Student: The target is Protein MIX23, from Endopterygota: MMICPDFLEFQDNLKKMRILDDKIVYALNTSIPTESFKNKVDATSACQDLHAQIQKGHTERESVIKNCILATAESVKNLKAAKEANPNDFEILKNLKAEQKKLRLLQTEISVEEVIREKTNKLFTEKCRSYFKPDTL

The starting minibinder is: QSSSEKRLLLALIMNLLFEVVDELEDENEEFEEIAEKADELYDRGFEDDEIIISGLETLIDILEENLGPDTSGSAKQKFEKIKSLFSYLQ

Co-folded model of the target and the binder:
């Protein structure tokens, strides 16, 4: 099920999904002890759980963004073909410009996602390195 | 600063550039040509950050030469933001 027809609704939903990373950052900063000593088993378990949440959340957001990009890129392709067939149709030109703008905005969300993922993974590694070293970070 | 932050800045600058040229493209041939060059630069966006930065520098210079007192305040405001963001790439 593709949820991409309205970019503003898509962006609002993506923003809500990204709250996960704020919660992860809070948990890493408040619930994972510093290296000086510890309840190593409790910290290892917490780090494993946070890692699973990170992987699930980042994979889900990536899928949502990529699916919307694919749908919008197909729409752009179809509008470019329509423009070639009817080069003076202002409605086609207007729709093409709007879809190209939508595609650029979606591609920007990939760049935002890269920054968010990089920051979350960096903090996870910093806080959990001594307790858990996952394959995927 | 990081590679991902640099790519985000480039994307934001390109989006603002497209907004400026879309507002101005009907005013003369020079803005239409700038719009074409922006499309070409965007299509090359994954080749090399330095190529994109050099292309942006050129487009910013051309835009600055072509904006005047009669240019819309909205386009000028966006252009000033483009210049501000671009300065972080240095």
């Amino acid at each position: 099920m593709m949820i991409c027809p309205d970019f503003l609704e898509f962006q609002d939903n993506l923003k809500k999904m990204r709250i996960l990373d704020d919660k992860i950052v809070y948990a890493l900063n408040t619930s994972i002890p510093t290296e000086s000593f510890k309840n190593k088993v409790d910290a290892t378990s917490a780090c494993q759980d946070l890692h699973a949440q990170i992987q699930k959340g980042h994979t889900e957001r990536e899928s949502v963004i990529k699916n919307c990009i694919l749908a919008t890129a197909e729409s752009v392709k179809n509008l470019k073909a329509a423009k070639e067939a009817n080069p003076n149709d202002f409605e086609i030109l207007k729709n093409l410009k709007a879809e190209q703008k939508k595609l650029r905005l979606l591609q920007t969300e990939i760049s935002v996602e890269e920054v968010i993922r990089e920051k979350t993974n960096k903090l996870f590694t910093e806080k959990c390195r001594s307790y858990f070293k996952p394959d995927t970070l | 600063q990081s590679s991902s932050e640099k790519r985000l800045l480039l994307a934001l600058i390109m989006n603002l550039l497209f907004e400026v040229v879309d507002e101005l493209e009907d005013e003369n041939e020079e803005f239409e040509e700038i719009a074409e060059k922006a499309d070409e630069l965007y299509d090359r966006g994954f080749e090399d950050d330095e190529i994109i930065i050099s292309g942006l520098e050129t487009l910013i210079d051309i835009l600055e030469e072509n904006l005047g007192p009669d240019t819309s305040g909205s386009a000028k405001q966006k252009f000033e933001k483009i210049k501000s963001l671009f300065s972080y790439l240095q």

Tutor: Every structure here is predicted, and every verdict on binding is computed from those modelled interfaces rather than measured.

Student: The first candidate gives the binder alanine in place of Ser4, leucine in place of Ala11 and lysine in place of Glu57. Is that predicted to be beneficial, detrimental or neutral?

Tutor: Neutral, so the starting design remains the running best. Ala4 still rests against the target's Glu114 and Val115, but has no hydroxyl to hydrogen-bond with its Glu118. Ala11 sat against the target's Thr108, whereas leucine only grazes that area. Position 57 stays clear of the interface, and the binder's Arg7 loses its salt bridge to the target's Glu114.

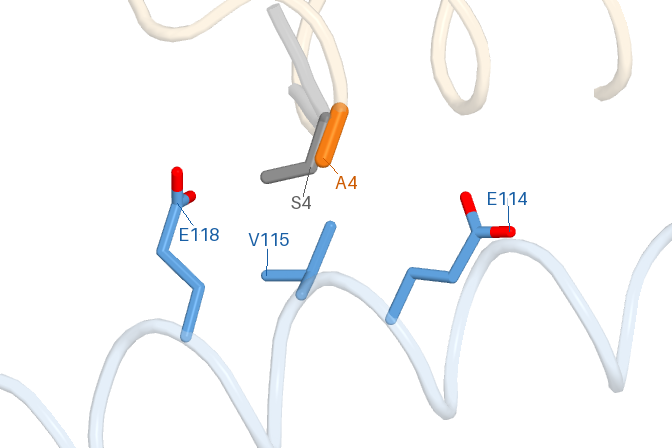
Alanine in place of Ser4 near Glu114, Val115 and Glu118, with the old side chain gray, the new one orange and target residues blue. Only one of the repeated predictions is pictured each time, with dashes for its possible hydrogen bonds; some don't hold up in repeat predictions, and the text doesn't count them.

Student: Take asparagine in place of Ser2, arginine in place of Leu8, leucine in place of Phe18 and arginine in place of Tyr42. Do they improve predicted binding, or are they a liability?

Tutor: They're a severe liability. The binder shifts pose, and all four positions lose their target partners: Glu118 for Ser2; Ser111, Val112 and Val115 for Leu8; Arg104 for Phe18; and Arg104 and Gln107 for Tyr42. A charge on that valine-rich patch is plausibly costly, though no change is isolated.

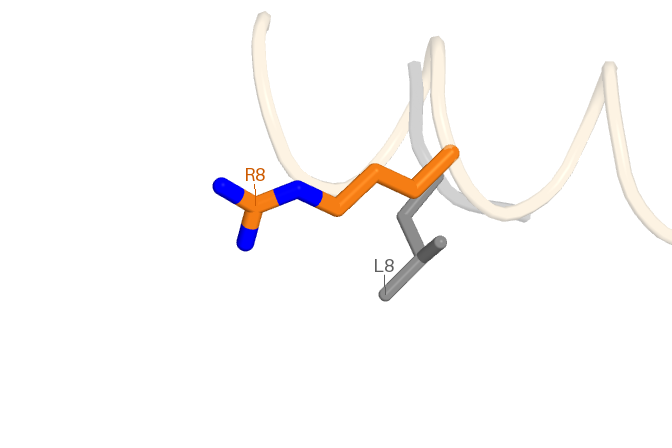
Arginine in place of Leu8, with the old binder laid onto the new pose and no target residue near enough to draw.

Student: With alanine in place of Glu5, arginine in place of Ala11, valine in place of Phe18 and glutamate in place of Asp22, does the modelled binder hold on as well?

Tutor: No, it holds on less well. Arg11 gains hydrogen bonds to the target's Ser111 and Gln107 backbone, and Val18 still meets its Arg104. But Ala5 hardly reaches the target's Val115, and binder positions 22 and 25 both lose salt bridges to its Lys97. The new polar contacts, including one from the binder's Asp43 to the target's Lys80, apparently don't compensate.

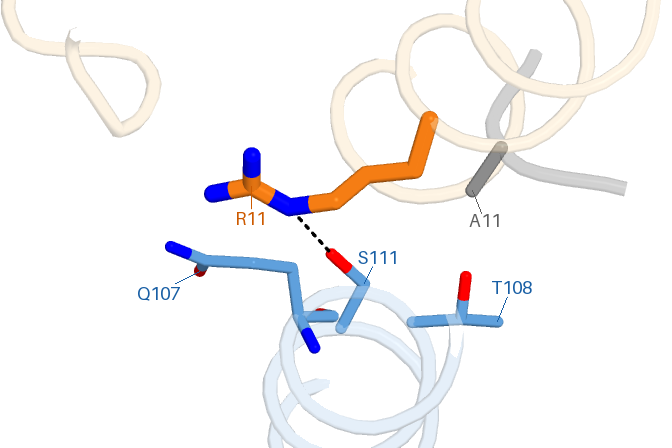
Arginine in place of Ala11, beside the target's Gln107, Thr108 and Ser111.

Student: If we had threonine in place of Ser4 and tyrosine in place of Arg7, would predicted binding suffer?

Tutor: Yes, greatly, and no reliable pose emerges. Ser4 hydrogen-bonded to the target's Glu118, and Arg7 paired with its Glu114. Tyrosine cannot supply that positive charge, and branched threonine suits helices less well, so either could contribute.

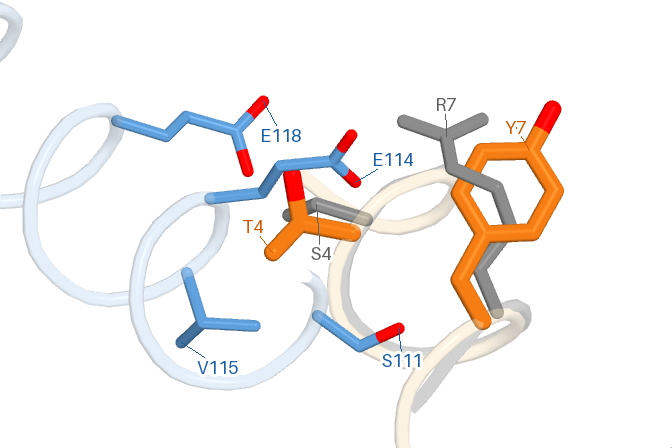
Threonine in place of Ser4 and tyrosine in place of Arg7, laid onto the earlier pose near the target's Ser111, Glu114, Val115 and Glu118.

Student: Which predicted label fits alanine in place of Ser4 with aspartate in place of Glu19?

Tutor: Beneficial, and this becomes the running best. Glu19 had no lasting partner, but the shorter aspartate forms a salt bridge with the target's Lys101. Ala4 again keeps its packing and gives up the hydrogen bond, while the binder's Asp22 loses its bridge to the target's Lys97. The new pairing is a likely explanation, although Asp19 isn't tested alone.

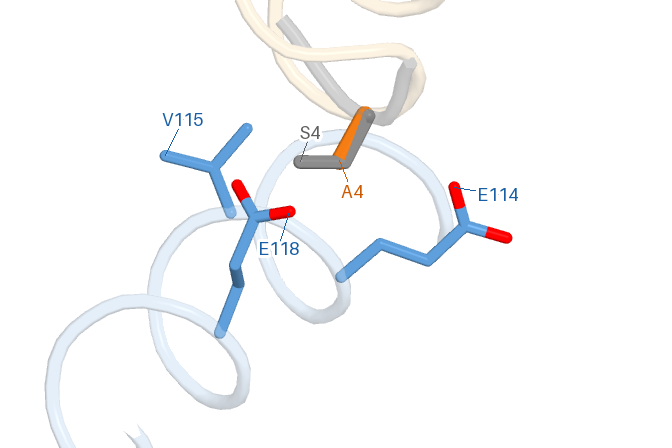
Alanine in place of Ser4, beside the target's Glu114, Val115 and Glu118.

Student: Are leucine in place of Ala11, isoleucine in place of Leu17 and histidine in place of Tyr42 a predicted improvement or a liability?

Tutor: A major liability. His42 keeps tyrosine's contact with the target's Arg104 and hydrogen bond to its Gln107, but packs less widely. Leu11 only brushes the target, position 17 has no stable contact either way, and the binder's Ala4 slips off the target's Val115. These modest differences don't explain so large a drop.

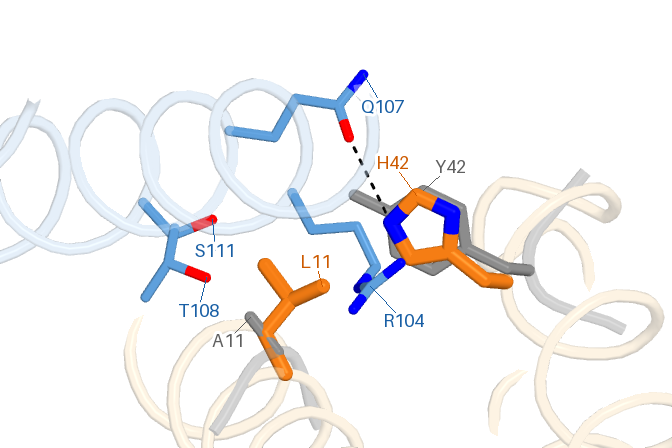
Histidine in place of Tyr42 and leucine in place of Ala11, with the target's Arg104, Gln107, Thr108 and Ser111.

Student: Is the predicted hold as good with histidine in place of Tyr42, tyrosine in place of Asp43, arginine in place of Asp49 and proline in place of Ile52?

Tutor: Yes, and even better, so all four join the running best. Arg49, in a binder loop, forms a salt bridge with the target's Glu114, which the old aspartate could not do. The binder's Phe46 now also lies against the target's Ile110. His42 keeps the same partners as in the previous candidate, and positions 43 and 52 make no lasting contact. The gain may come from this wider footprint.

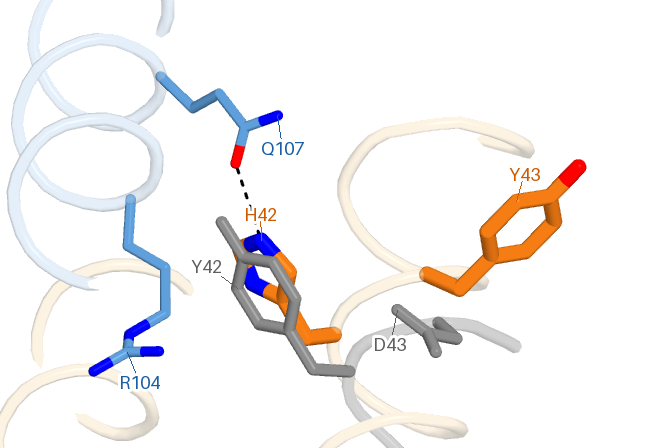
Histidine in place of Tyr42 and tyrosine in place of Asp43, near the target's Arg104 and Gln107.

Student: Would modelled binding suffer with isoleucine in place of Ala11, tyrosine in place of Leu12 and tyrosine in place of Phe18?

Tutor: Yes, badly, leaving no trustworthy pose. Ala11 sat against the target's Thr108, Leu12 skimmed it, and Phe18 leaned on its Arg104. All three replacements are larger, so crowding along the binder's first helix is one possibility.

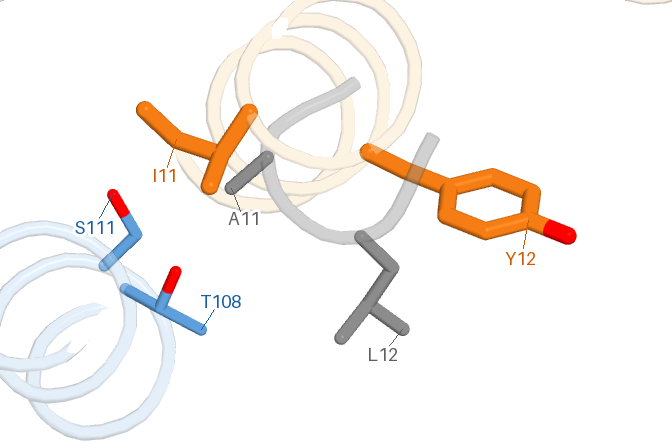
Isoleucine in place of Ala11 and tyrosine in place of Leu12, near the target's Thr108 and Ser111.

Student: How would the prediction label tryptophan in place of Leu8, tyrosine in place of Asn15 and tyrosine in place of Glu25?

Tutor: Strongly detrimental, with the binder's placement uncertain. Leu8 fitted against the target's Ser111, Val112 and Val115, Asn15 hydrogen-bonded to its Thr108, and Glu25 paired with its Lys97. Bulky rings probably cannot reproduce that fit, and tyrosine lacks glutamate's charge.

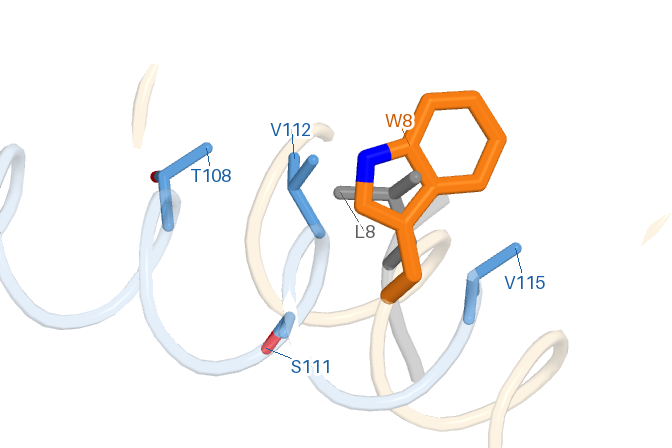
Tryptophan in place of Leu8, beside the target's Thr108, Ser111, Val112 and Val115.

Student: Do lysine in place of Phe18 and glutamate in place of Asp22 help or hurt predicted binding?

Tutor: They hurt it a great deal. Lys18 still lies along the target's Arg104, but brings a positive charge where a neutral ring was. The binder's Glu22 and Asp19 gain salt bridges to that arginine, yet its Glu25 loses the target's Lys97, and its His42 and Phe46 lose contacts with the target's Gln107. Repulsion may be unsettling the interface.

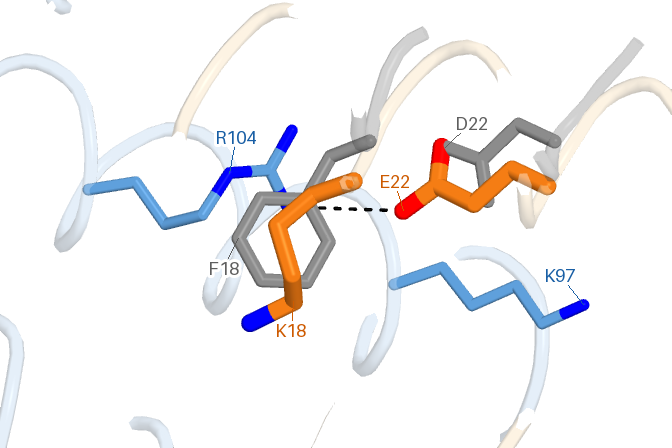
Lysine in place of Phe18 and glutamate in place of Asp22, with the target's Lys97 and Arg104.

Student: With methionine in place of Leu12 and lysine in place of Glu57, is the binder expected to hold on as well?

Tutor: Yes, about as well, and the running best stands. Leu12 only skimmed the target's Thr108, and methionine makes no lasting contact. Position 57 has no target partner with either charge, so little seems to be at stake.

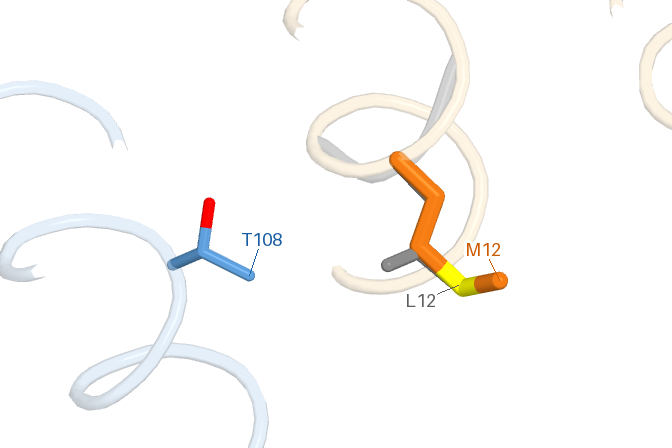
Methionine in place of Leu12, near the target's Thr108.

Student: Would predicted binding suffer from leucine in place of Ala11, proline in place of Glu29 and serine in place of Gly68?

Tutor: No, it would hold steady, so these aren't kept. Leu11 again trades alanine's packing for glancing contacts, and positions 29 and 68 don't engage the target. The binder's Ala4, Glu25 and His42 each lose an interaction, with the target's Val115, Lys97 and Gln107 respectively, suggesting these are not indispensable.

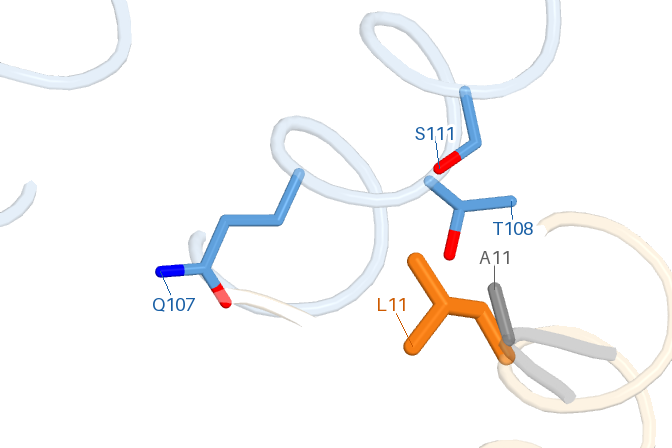
Leucine in place of Ala11, beside the target's Gln107, Thr108 and Ser111.

Student: What is the predicted verdict on phenylalanine in place of Arg7, methionine in place of Leu8, glutamate in place of Asp22 and tryptophan in place of Phe46?

Tutor: Heavily detrimental. Met8 and Trp46 keep their predecessors' target partners, and position 22 remains marginal. Phe7, however, gives up the salt bridge to the target's Glu114 and scarcely reaches its Ser111. That is the clearest loss, but the first candidate lost the same bridge without harm, so it may not be the whole cause.

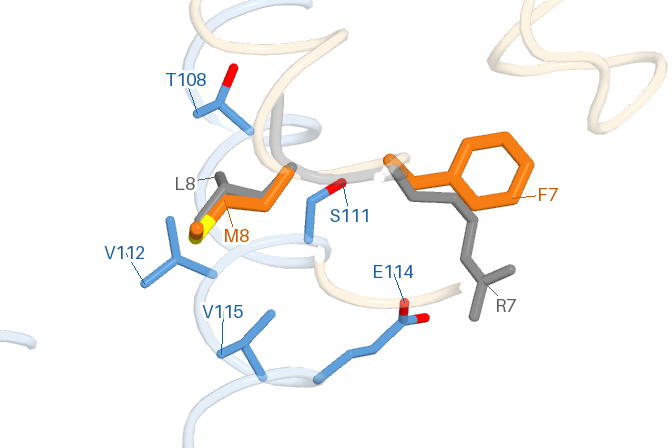
Methionine in place of Leu8 and phenylalanine in place of Arg7, with the target's Thr108, Ser111, Val112, Glu114 and Val115.

Student: Consider leucine in place of Ala4, alanine in place of Leu10, lysine in place of His42 and valine in place of Leu89. Is that a predicted improvement or a liability?

Tutor: A serious liability, with no dependable pose. Leucine may crowd the target's Glu114 and Val115, where Ala4 fitted, and Lys42 could repel its Arg104, which histidine rested on. Leu10 and Leu89 had no target partners, though shrinking them might loosen the binder's own fold.

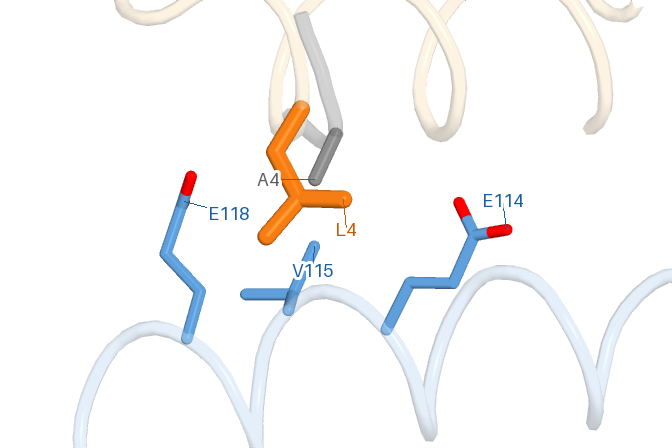
Leucine in place of Ala4, laid onto the earlier pose near the target's Glu114, Val115 and Glu118.

Student: Does the modelled hold stay as good with tyrosine in place of Glu5, glycine in place of Leu8 and phenylalanine in place of Glu25?

Tutor: No, it is far weaker, and the pose is unresolved. Glycine removes the side chain that covered the target's Val112 and Val115, and tends to destabilize helices. Phe25 cannot form a salt bridge with the target's Lys97. Glu5 touched the target's Val115 but sat near its like-charged Glu118, and any relief from removing that charge seems outweighed.

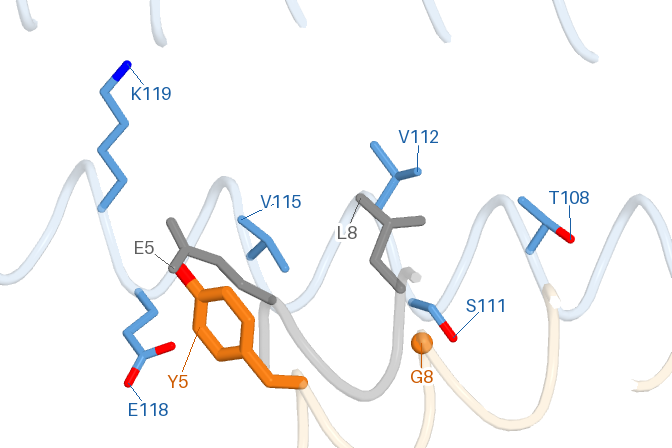
Glycine in place of Leu8 and tyrosine in place of Glu5, with the target's Thr108, Ser111, Val112, Val115, Glu118 and Lys119.

Student: Would predicted binding suffer with leucine in place of Ala11, asparagine in place of Glu47 and aspartate in place of Ile62?

Tutor: No, it would actually improve, giving a new running best. The contacts don't explain why. Leu11 only brushes the target's Gln107, Thr108 and Ser111, and positions 47 and 62 have no partners before or after. The binder's Ala4 even leaves the target's Val115, and His42 loses its hydrogen bond. Leu11 also appears in neutral and much poorer candidates, so it can't take the credit.

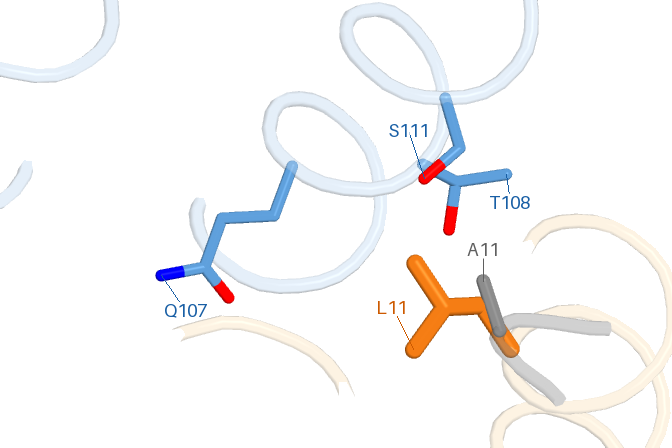
Leucine in place of Ala11, near the target's Gln107, Thr108 and Ser111.

Student: Which predicted label goes to valine in place of Asp19, tyrosine in place of Phe46 and isoleucine in place of Arg49?

Tutor: Sharply detrimental, and no convincing pose remains. Nonpolar side chains cannot replace the salt bridges from Asp19 to the target's Lys101 and from Arg49 to its Glu114. Tyr46 also adds a hydroxyl where phenylalanine packed against the target's Gln107 and Ile110. Any of these could contribute.

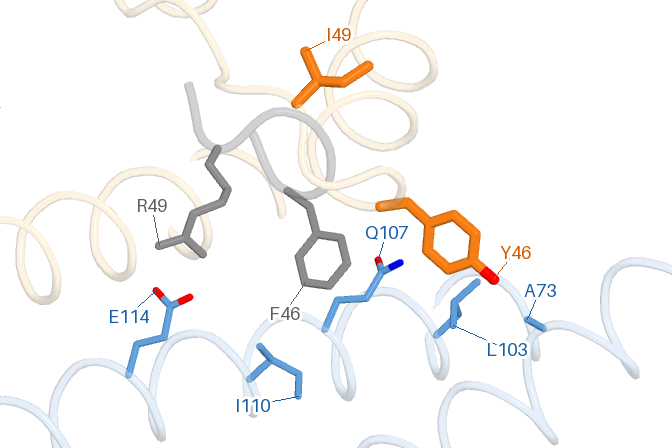
Tyrosine in place of Phe46 and isoleucine in place of Arg49, laid onto the earlier pose with the target's Ala73, Leu103, Gln107, Ile110 and Glu114.

Student: Which design is best overall?

Tutor: The one carrying Ala4, Leu11, Asp19, His42, Tyr43, Asn47, Arg49, Pro52 and Asp62. It is predicted to bind far better than the start, with a confidently modelled interface.

Its sequence is: QSSAEKRLLLLLIMNLLFDVVDELEDENEEFEEIAEKADELHYRGFNDREIPISGLETLIDDLEENLGPDTSGSAKQKFEKIKSLFSYLQ

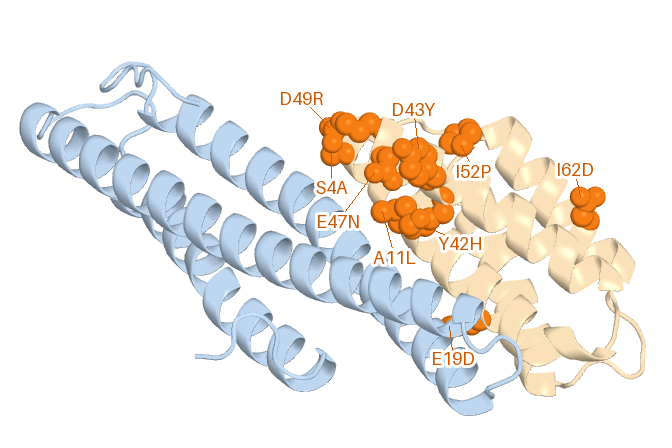
The whole final complex, with the target pale blue, the binder pale orange and side chains that differ from the start as orange spheres.

Student: So what does this target want from a binder?

Tutor: The predictions favor nonpolar packing along its helical face, flanked by complementary charges. The binder's Leu8 covers the target's Ser111, Val112 and Val115, and Phe46 covers its Gln107 and Ile110. Rings at binder positions 18 and 42 rest on the target's Arg104, and Asn15 hydrogen-bonds to its Thr108.

Acidic side chains at binder positions 25, 19 and 5 meet the target's Lys97, Lys101 and Lys119 respectively, while arginines at 7 and 49 meet its Glu114. Near the target's Glu118, Ser2 supplies a hydrogen bond and a small residue suits position 4.

The predictions argue against positive charges at binder positions 18 and 42, charge or drastic size changes at 8, and nonpolar replacements for the salt-bridging residues. Because changes always come in groups, these preferences are inferences about individual positions.